Designing a minibinder against ribosomal protein uL29

The starting design is a 91-residue minibinder whose four helices lie against a mostly helical surface of uL29, a large ribosomal subunit protein from Candidatus Yanofskybacteria.

Target: MKYTDIQDKEVSELQEMLKDARLKLGKLNFELKSKTLKNVSQVGATKRFIAQIMTALNVKSDQPPTVK

Starting design: MSKEEQKLVIKLIFKEMRENNPQFNDYKDERDKLIEELEEEGISEEEKNEKVNEFTVKFFERLSDEEFEEFLKSLDKAIESALKKIKEAQQ

Here is the predicted structure of the unmutated complex.
Amino acid sequence: MKYTDIQDKEVSELQEMLKDARLKLGKLNFELKSKTLKNVSQVGATKRFIAQIMTALNVKSDQPPTVK
Amino acid sequence: MSKEEQKLVIKLIFKEMRENNPQFNDYKDERDKLIEELEEEGISEEEKNEKVNEFTVKFFERLSDEEFEEFLKSLDKAIESALKKIKEAQQ
Repeated sequence: MKYTDIQDKEVSELQEMLKDARLKLGKLNFELKSKTLKNVSQVGATKRFIAQIMTALNVKSDQPPTVK
Repeated sequence: MSKEEQKLVIKLIFKEMRENNPQFNDYKDERDKLIEELEEEGISEEEKNEKVNEFTVKFFERLSDEEFEEFLKSLDKAIESALKKIKEAQQ
């Protein structure tokens, strides 16, 4: 999923995505510690996805008035 | 929800995060400094957002697993509280 797809989502949608990503990360971390995880790169990918959600929230808050 | 209401929700979220999560304070201070430097360079908004996102990823990777979980837990609670406050204010 591209960041531009995340940027346009509403805060409530971003919250649901964040909750899902938290649950996924918890499952991935459990599988990693128990050595059952097949695709280890999913941990980093999930963290990157969460960072994209955080960036989208920041952009929504950081839009200053368009001063010209 | 309107864009104006979303801005208010996010401001409430960040206020609560600053009060309750010391890692968020570090994140916000560092991010704000980076944005100021990037805006002085006159780069495009798209490039600025890409650099801020890369900064955010590195910041999260600096956190211990416990600190990161606490950050996300605090964020989820802050979002829920802010959305509830805005919804109540609309009544």

Binder helices 1 and 2 meet the target around Val11 and from Met54 to Asp62. Helix 3 covers target Arg48 to Thr55, while helix 4 follows target Ser12 to Leu25 and reaches Ile50. All structures and binding effects here are computed, with none measured. Each round modifies the working design, the best so far, and is compared with it.

1. Lys7 to Asn and Tyr27 to Ile are predicted to be deleterious. Tyr27 lay against target Met54 and hydrogen-bonded to Asn58; isoleucine does neither. Position 7 stays marginal, and the binder settles differently. Losing the tyrosine is a plausible cause.

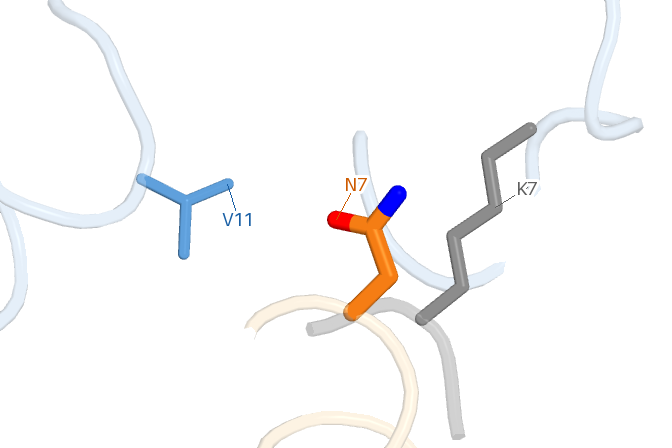
Lys7 to Asn near target Val11, with the old binder overlaid on the new pose, the old side chain gray, the new orange and target residues blue. Dashes in these pictures mark polar contacts in a single prediction; the text follows the consensus of the predictions, so the two can differ.

2. Met1 to Leu, Ile10 to Val and Leu75 to Ile come out neutral in the prediction. The shorter Val10 loses target Val11 but keeps Leu57, Lys60 and Ser61, and position 75 trades target Leu18 for Met54. Both sites stay hydrophobic, which may explain the tolerance. The starting design stays.

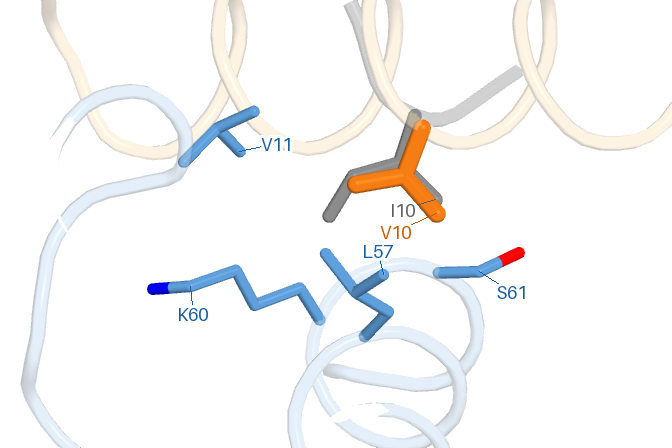
Ile10 to Val beside target Val11, Leu57, Lys60 and Ser61.

3. Lys7 to Arg, Phe14 to Glu and Glu80 to Ala are also predicted to be neutral and are not kept. Glu14 gives up the ring's contacts with target Met54 and Asn58, while Arg7 gains a hydrogen bond to the backbone of target Gln63. Gain and loss may cancel.

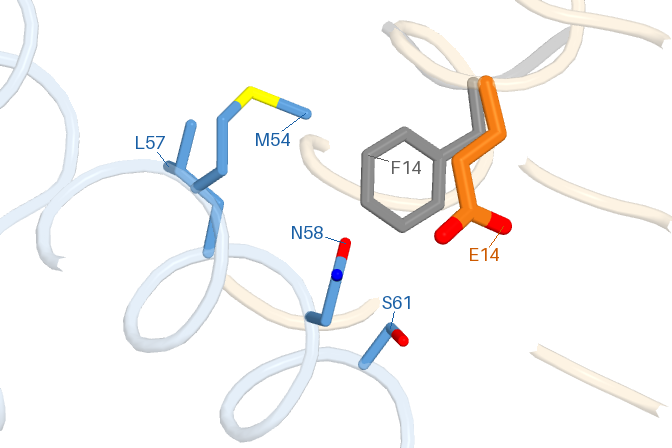
Phe14 to Glu near target Met54, Asn58 and Ser61.

4. With Val57 to Ala and Leu72 to Pro, the binder is predicted to bind worse. Alanine lets go of target Arg48 and Ala51. Proline still touches target Arg22 and Ile50, but it lacks a backbone amide hydrogen and may strain helix 4.

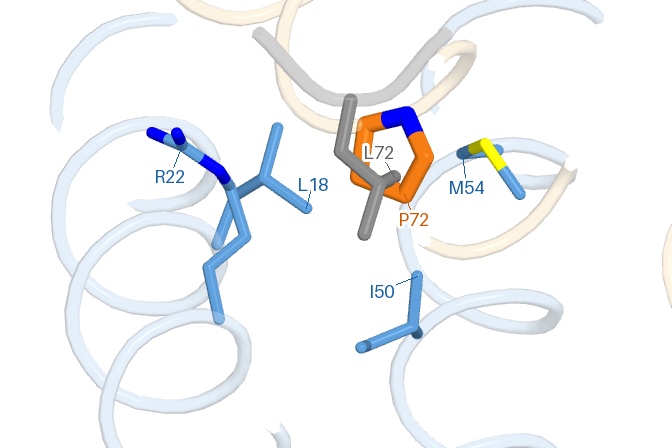
Leu72 to Pro near target Arg22 and Ile50.

5. Asn53 to Tyr is predicted to be beneficial and gives the new working design. Asparagine hydrogen-bonded to target Gln52 and Thr55. Tyrosine forgoes those bonds but spreads over Met1, Ala51, Gln52 and Thr55 of the target, suggesting that broad coverage is worth more here.

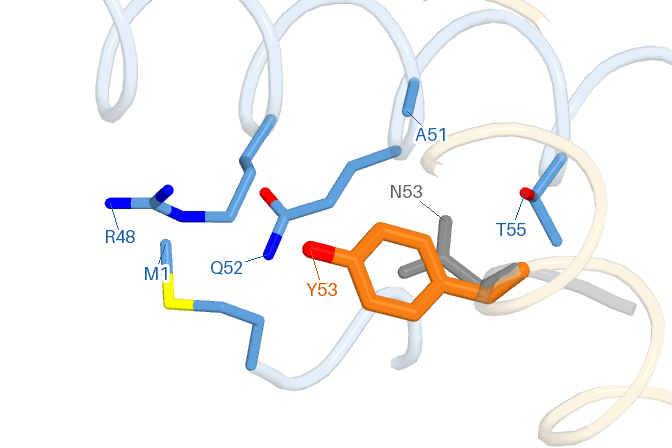
Asn53 to Tyr among target Met1, Ala51, Gln52 and Thr55.

6. Ile10 to Leu, Asn49 to Glu and Leu72 to Met are predicted to be strongly deleterious. Leu10 loses target Lys60, and Glu49 loses a hydrogen bond to target Tyr3 and contact with Val59. Met72 keeps its neighbours. The binder repositions, and the blame cannot be apportioned.

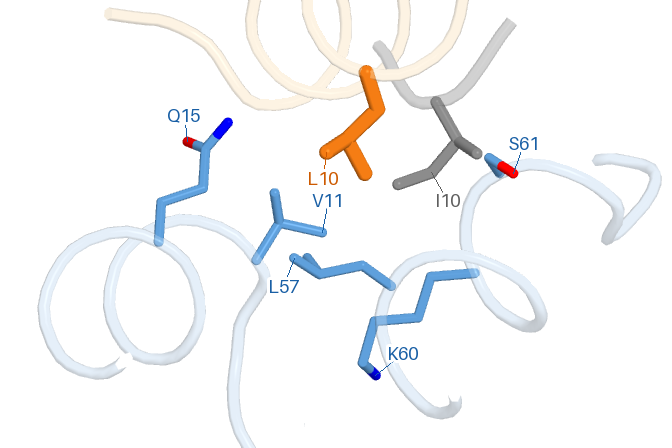
Ile10 to Leu beside target Val11, Leu57, Lys60 and Ser61.

7. Tyr53 to Gln, Phe60 to Tyr and Leu83 to Gln yield a binder predicted to bind much worse. Gln53 abandons the ring's patch for target Tyr3, Tyr60 leaves target Ile50 and bonds to Asn58, and Gln83 releases target Val11 and Ser12. New hydrogen bonds apparently fail to repay the lost nonpolar contact, and the binder moves.

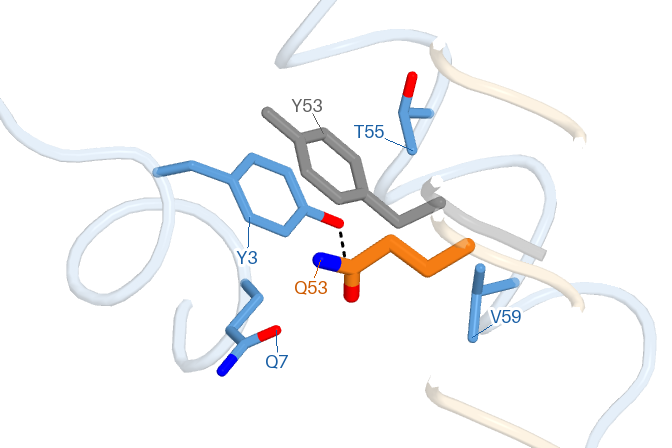
Tyr53 to Gln near target Tyr3 and Thr55, with the old binder overlaid on the new pose.

8. Ile13 to Ala and Asp76 to Ile are predicted to be beneficial, and both are carried forward. Position 13 only grazed the target. Asp76 formed salt bridges with target Lys19 and Arg22; isoleucine instead rests against them and Leu18, while its backbone bonds to Gln15. Binder Glu69 now pairs with Arg22. The long carbon stems of lysine and arginine may suit a hydrophobic partner, though neither swap is tested alone.

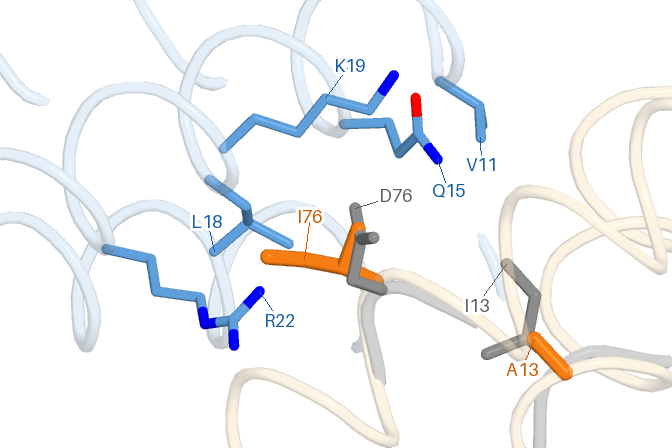
Asp76 to Ile and Ile13 to Ala, with target Val11, Gln15, Leu18, Lys19 and Arg22.

9. For Phe14 to Tyr, Phe68 to Tyr and Ile79 to Arg, the predicted effect is strongly deleterious. Tyr14 bonds to target Asn58 but leaves Met54 and Leu57. Tyr68 keeps target Leu25 while losing Lys47 and Ile50, and Arg79 bonds to target Gln15. Polar groups may sit poorly along this largely nonpolar stretch.

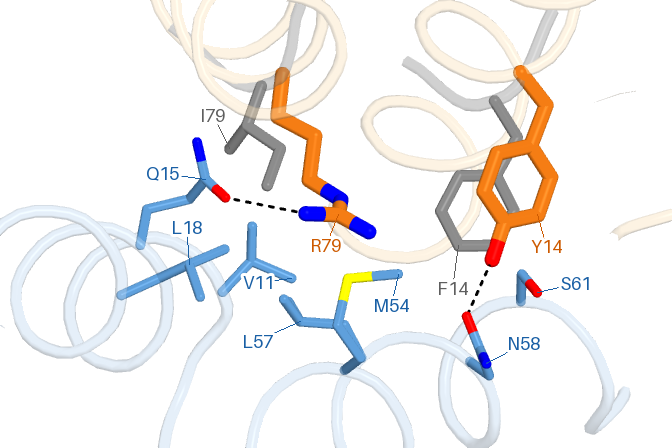
Ile79 to Arg and Phe14 to Tyr, with target Gln15, Met54, Leu57 and Asn58.

10. Phe24 to Trp, Leu72 to Ser and Leu83 to Ala are predicted to make the binder bind far worse. Trp24 moves from target Met54 to Asn58, Ser72 bonds to target Arg22 but loses Ile50, and Ala83 no longer reaches target Ser12. The binder reorients, perhaps because several hydrophobic supports change together.

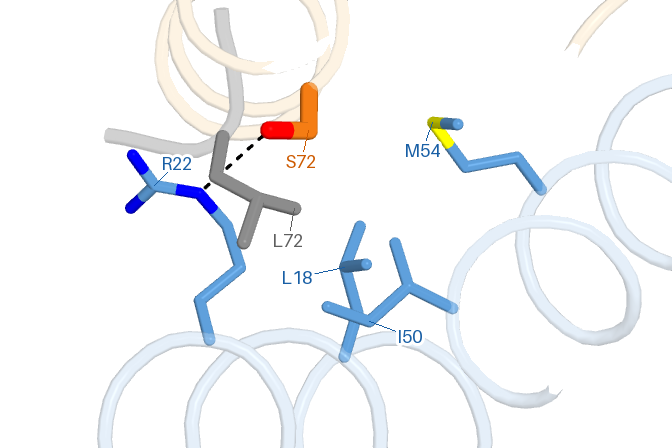
Leu72 to Ser near target Arg22, Ile50 and Met54.

11. With Lys7 to Arg, Ile10 to Val and Phe60 to Leu, the binder is predicted to bind better, and all three join the working design. Arg7 lies along target Ser61, Gln63 and Pro65, while Val10 and Leu60 retain their predecessors' partners. Binder Phe59 now reaches target Met54, and Gln6 bonds to target Lys60. The smaller side chains may allow a closer fit, but no swap is isolated.

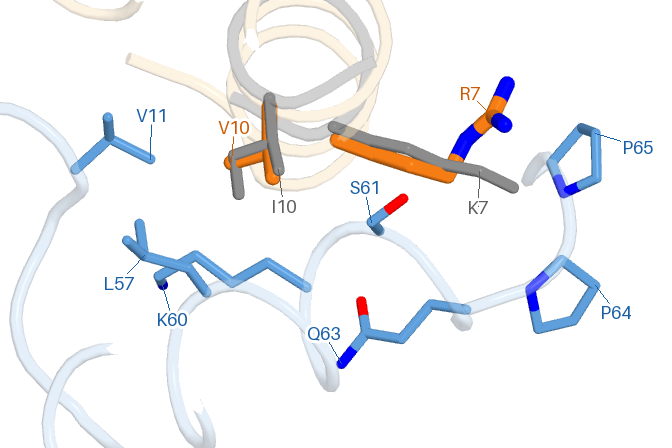
Ile10 to Val and Lys7 to Arg, with target Val11, Leu57, Ser61, Gln63 and Pro65.

12. Tyr53 to Phe, Glu54 to Leu and Leu75 to Glu are predicted to be highly deleterious. Phe53 still covers target Ala51 and Gln52, so the other swaps look likelier causes. Leu54 forfeits a salt bridge with target Arg48, and Glu75 puts a charge beside the nonpolar target residues Leu18, Met54 and Leu57.

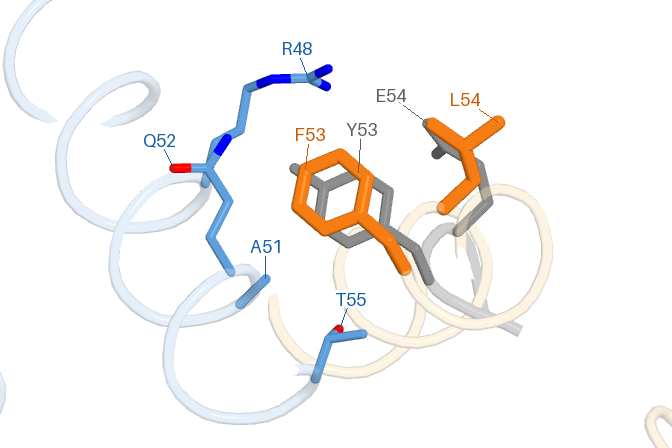
Tyr53 to Phe and Glu54 to Leu, with target Arg48, Ala51 and Gln52.

13. Glu4 to Leu and Phe59 to Tyr are predicted to be neutral and are set aside. Leu4 stays against target Pro65 but drops a hydrogen bond to the Thr66 backbone, and Tyr59 loses target Met54. Neither lost contact appears essential.

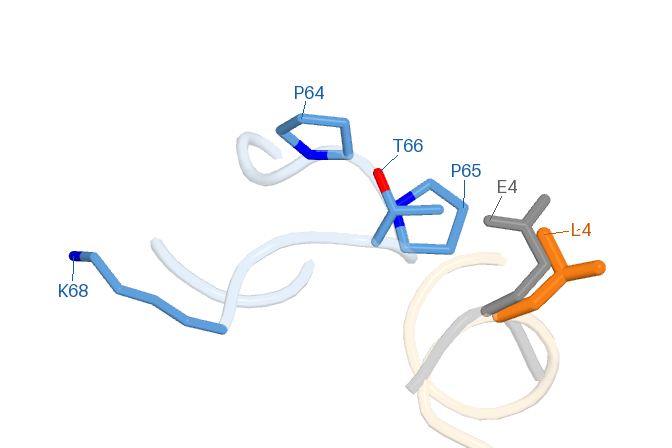
Glu4 to Leu beside target Pro65 and Thr66.

14. Glu5 to Asp, Arg31 to Lys and Glu69 to Asp have a neutral predicted effect, leaving the working design unchanged. Position 5 is off the interface. Lys31 and Asp69 preserve the salt bridges to target Asp62 and Arg22, respectively, so charge may matter more than length here.

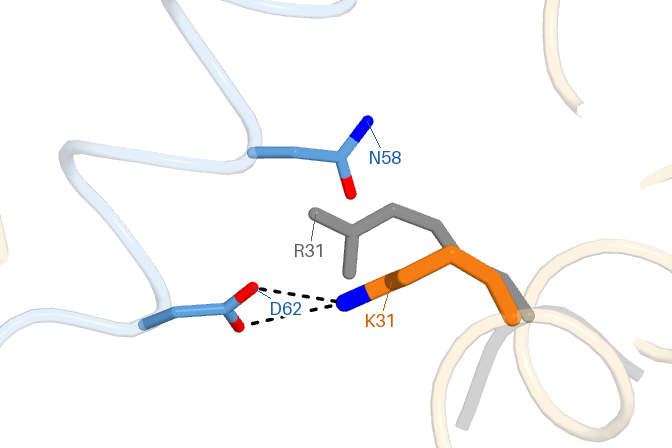
Arg31 to Lys near target Asn58 and Asp62.

15. Phe59 to Tyr, Asp65 to Glu and Lys73 to Glu are likewise predicted to be neutral and are not adopted. Glu65 and Glu73 add salt bridges to target Lys33 and Arg22, respectively, while binder positions 27, 56, 59 and 60 lose target Met54. The new pairs may add little, or merely offset those losses.

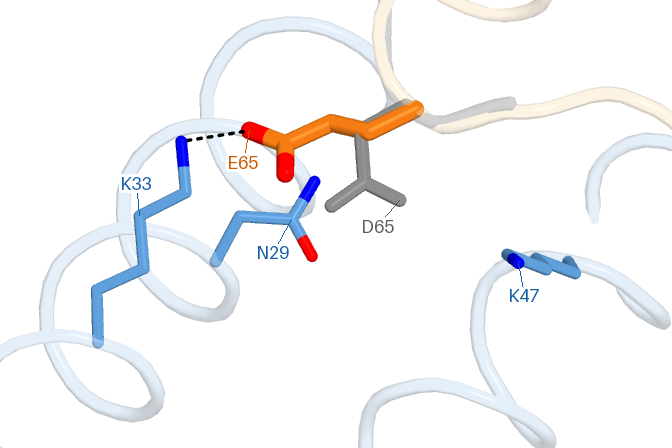
Asp65 to Glu near target Asn29, Lys33 and Lys47.

16. Leu72 to Phe, on its own, is predicted to bind much worse. The ring keeps target Arg22 and Ile50 and adds Leu18, while binder Glu69 loses some contact with Arg22. The contacts hardly explain so large a drop; the site may demand leucine's particular shape.

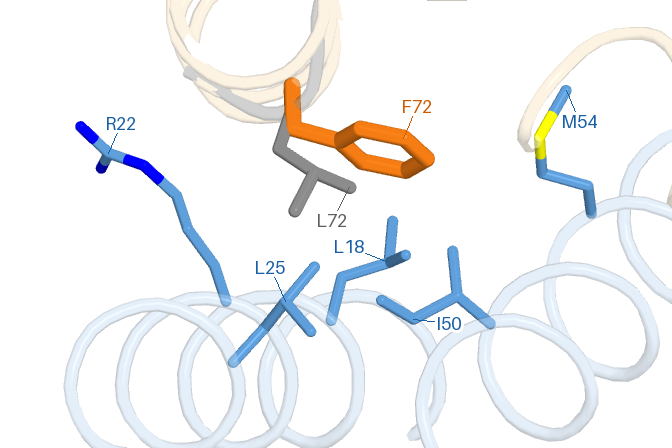
Leu72 to Phe among target Leu18, Arg22 and Ile50.

17. Gln6 to Arg, Phe59 to Met and Glu61 to Asp are predicted to be deleterious. Gln6 hydrogen-bonded to target Lys60 and the Val11 backbone. Arginine instead pairs with target Glu10 but brings positive charge near Lys60, a possible penalty. Met59 only brushes target Met54, and position 61 stays peripheral.

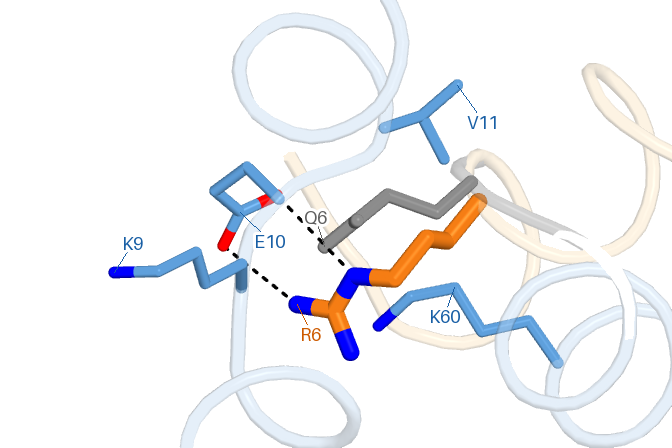
Gln6 to Arg near target Glu10, Val11 and Lys60.

18. Phe59 to Ile alone is predicted to bind worse. Isoleucine loses target Met54, and binder Gln6 and Val10 lose target Lys60. Tyrosine also lost Met54 in neutral rounds, so that contact is an incomplete explanation. An aromatic ring here may help support the binder's own helices.

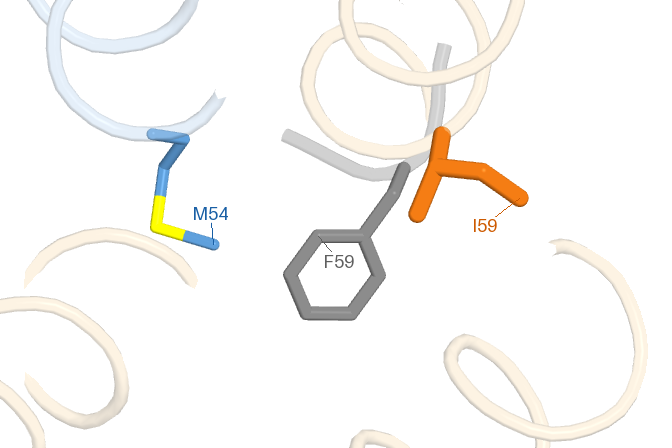
Phe59 to Ile near target Met54.

19. Val57 to Lys, Leu72 to Met and Leu75 to Lys are predicted to be severely deleterious. Lys57 loses target Arg48, possibly through repulsion, and Lys75 only skims target Leu18 and Leu57. Met72 keeps leucine's partners and adds Leu18. As in round 12, a charge at position 75 accompanies a large loss.

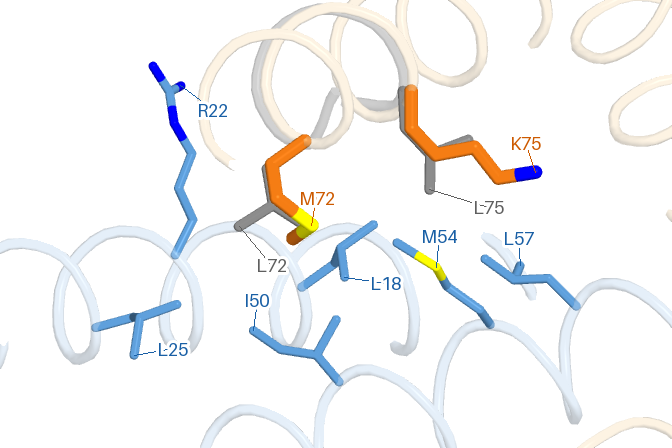
Leu72 to Met and Leu75 to Lys, with target Leu18, Arg22, Ile50 and Leu57.

The best design overall comes from round 11 and combines Lys7 to Arg, Ile10 to Val, Ile13 to Ala, Asn53 to Tyr, Phe60 to Leu and Asp76 to Ile. It is predicted to bind far better than the start, with a confidently modelled interface.

Final design: MSKEEQRLVVKLAFKEMRENNPQFNDYKDERDKLIEELEEEGISEEEKNEKVYEFTVKFLERLSDEEFEEFLKSLIKAIESALKKIKEAQQ

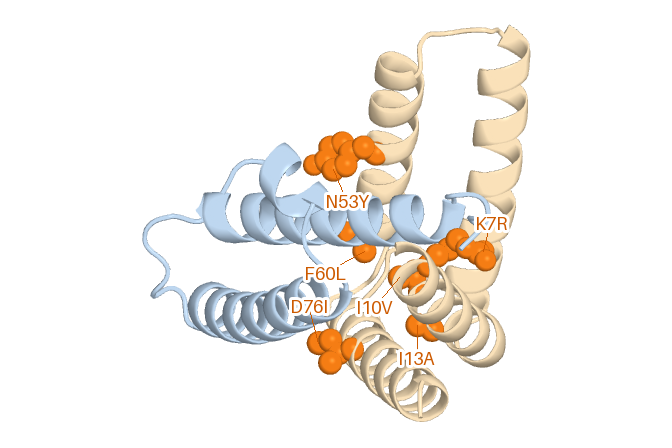
The final complex, with the target pale blue, the binder pale orange and side chains that differ from the start as orange spheres.

The predictions favor a hydrophobic centre over target Leu18, Ile50, Ala51, Met54 and Leu57, supplied by binder Val10, Leu60, Phe68, Leu72 and a nonpolar residue at 75. Single swaps give the clearest preferences: tyrosine over asparagine at 53, leucine over phenylalanine at 72, and phenylalanine over isoleucine at 59. Combined swaps suggest isoleucine at 76, against the stems of target Lys19 and Arg22.

Around that centre, the predictions favor keeping binder Gln6 and Tyr27 as hydrogen-bonding partners, a positive residue at 31 for target Asp62, and negative ones at 54 and 69 for target Arg48 and Arg22. They argue against charge at binder position 75, any tested replacement of Leu72, and trading hydrophobic contacts at the centre for extra hydrogen bonds.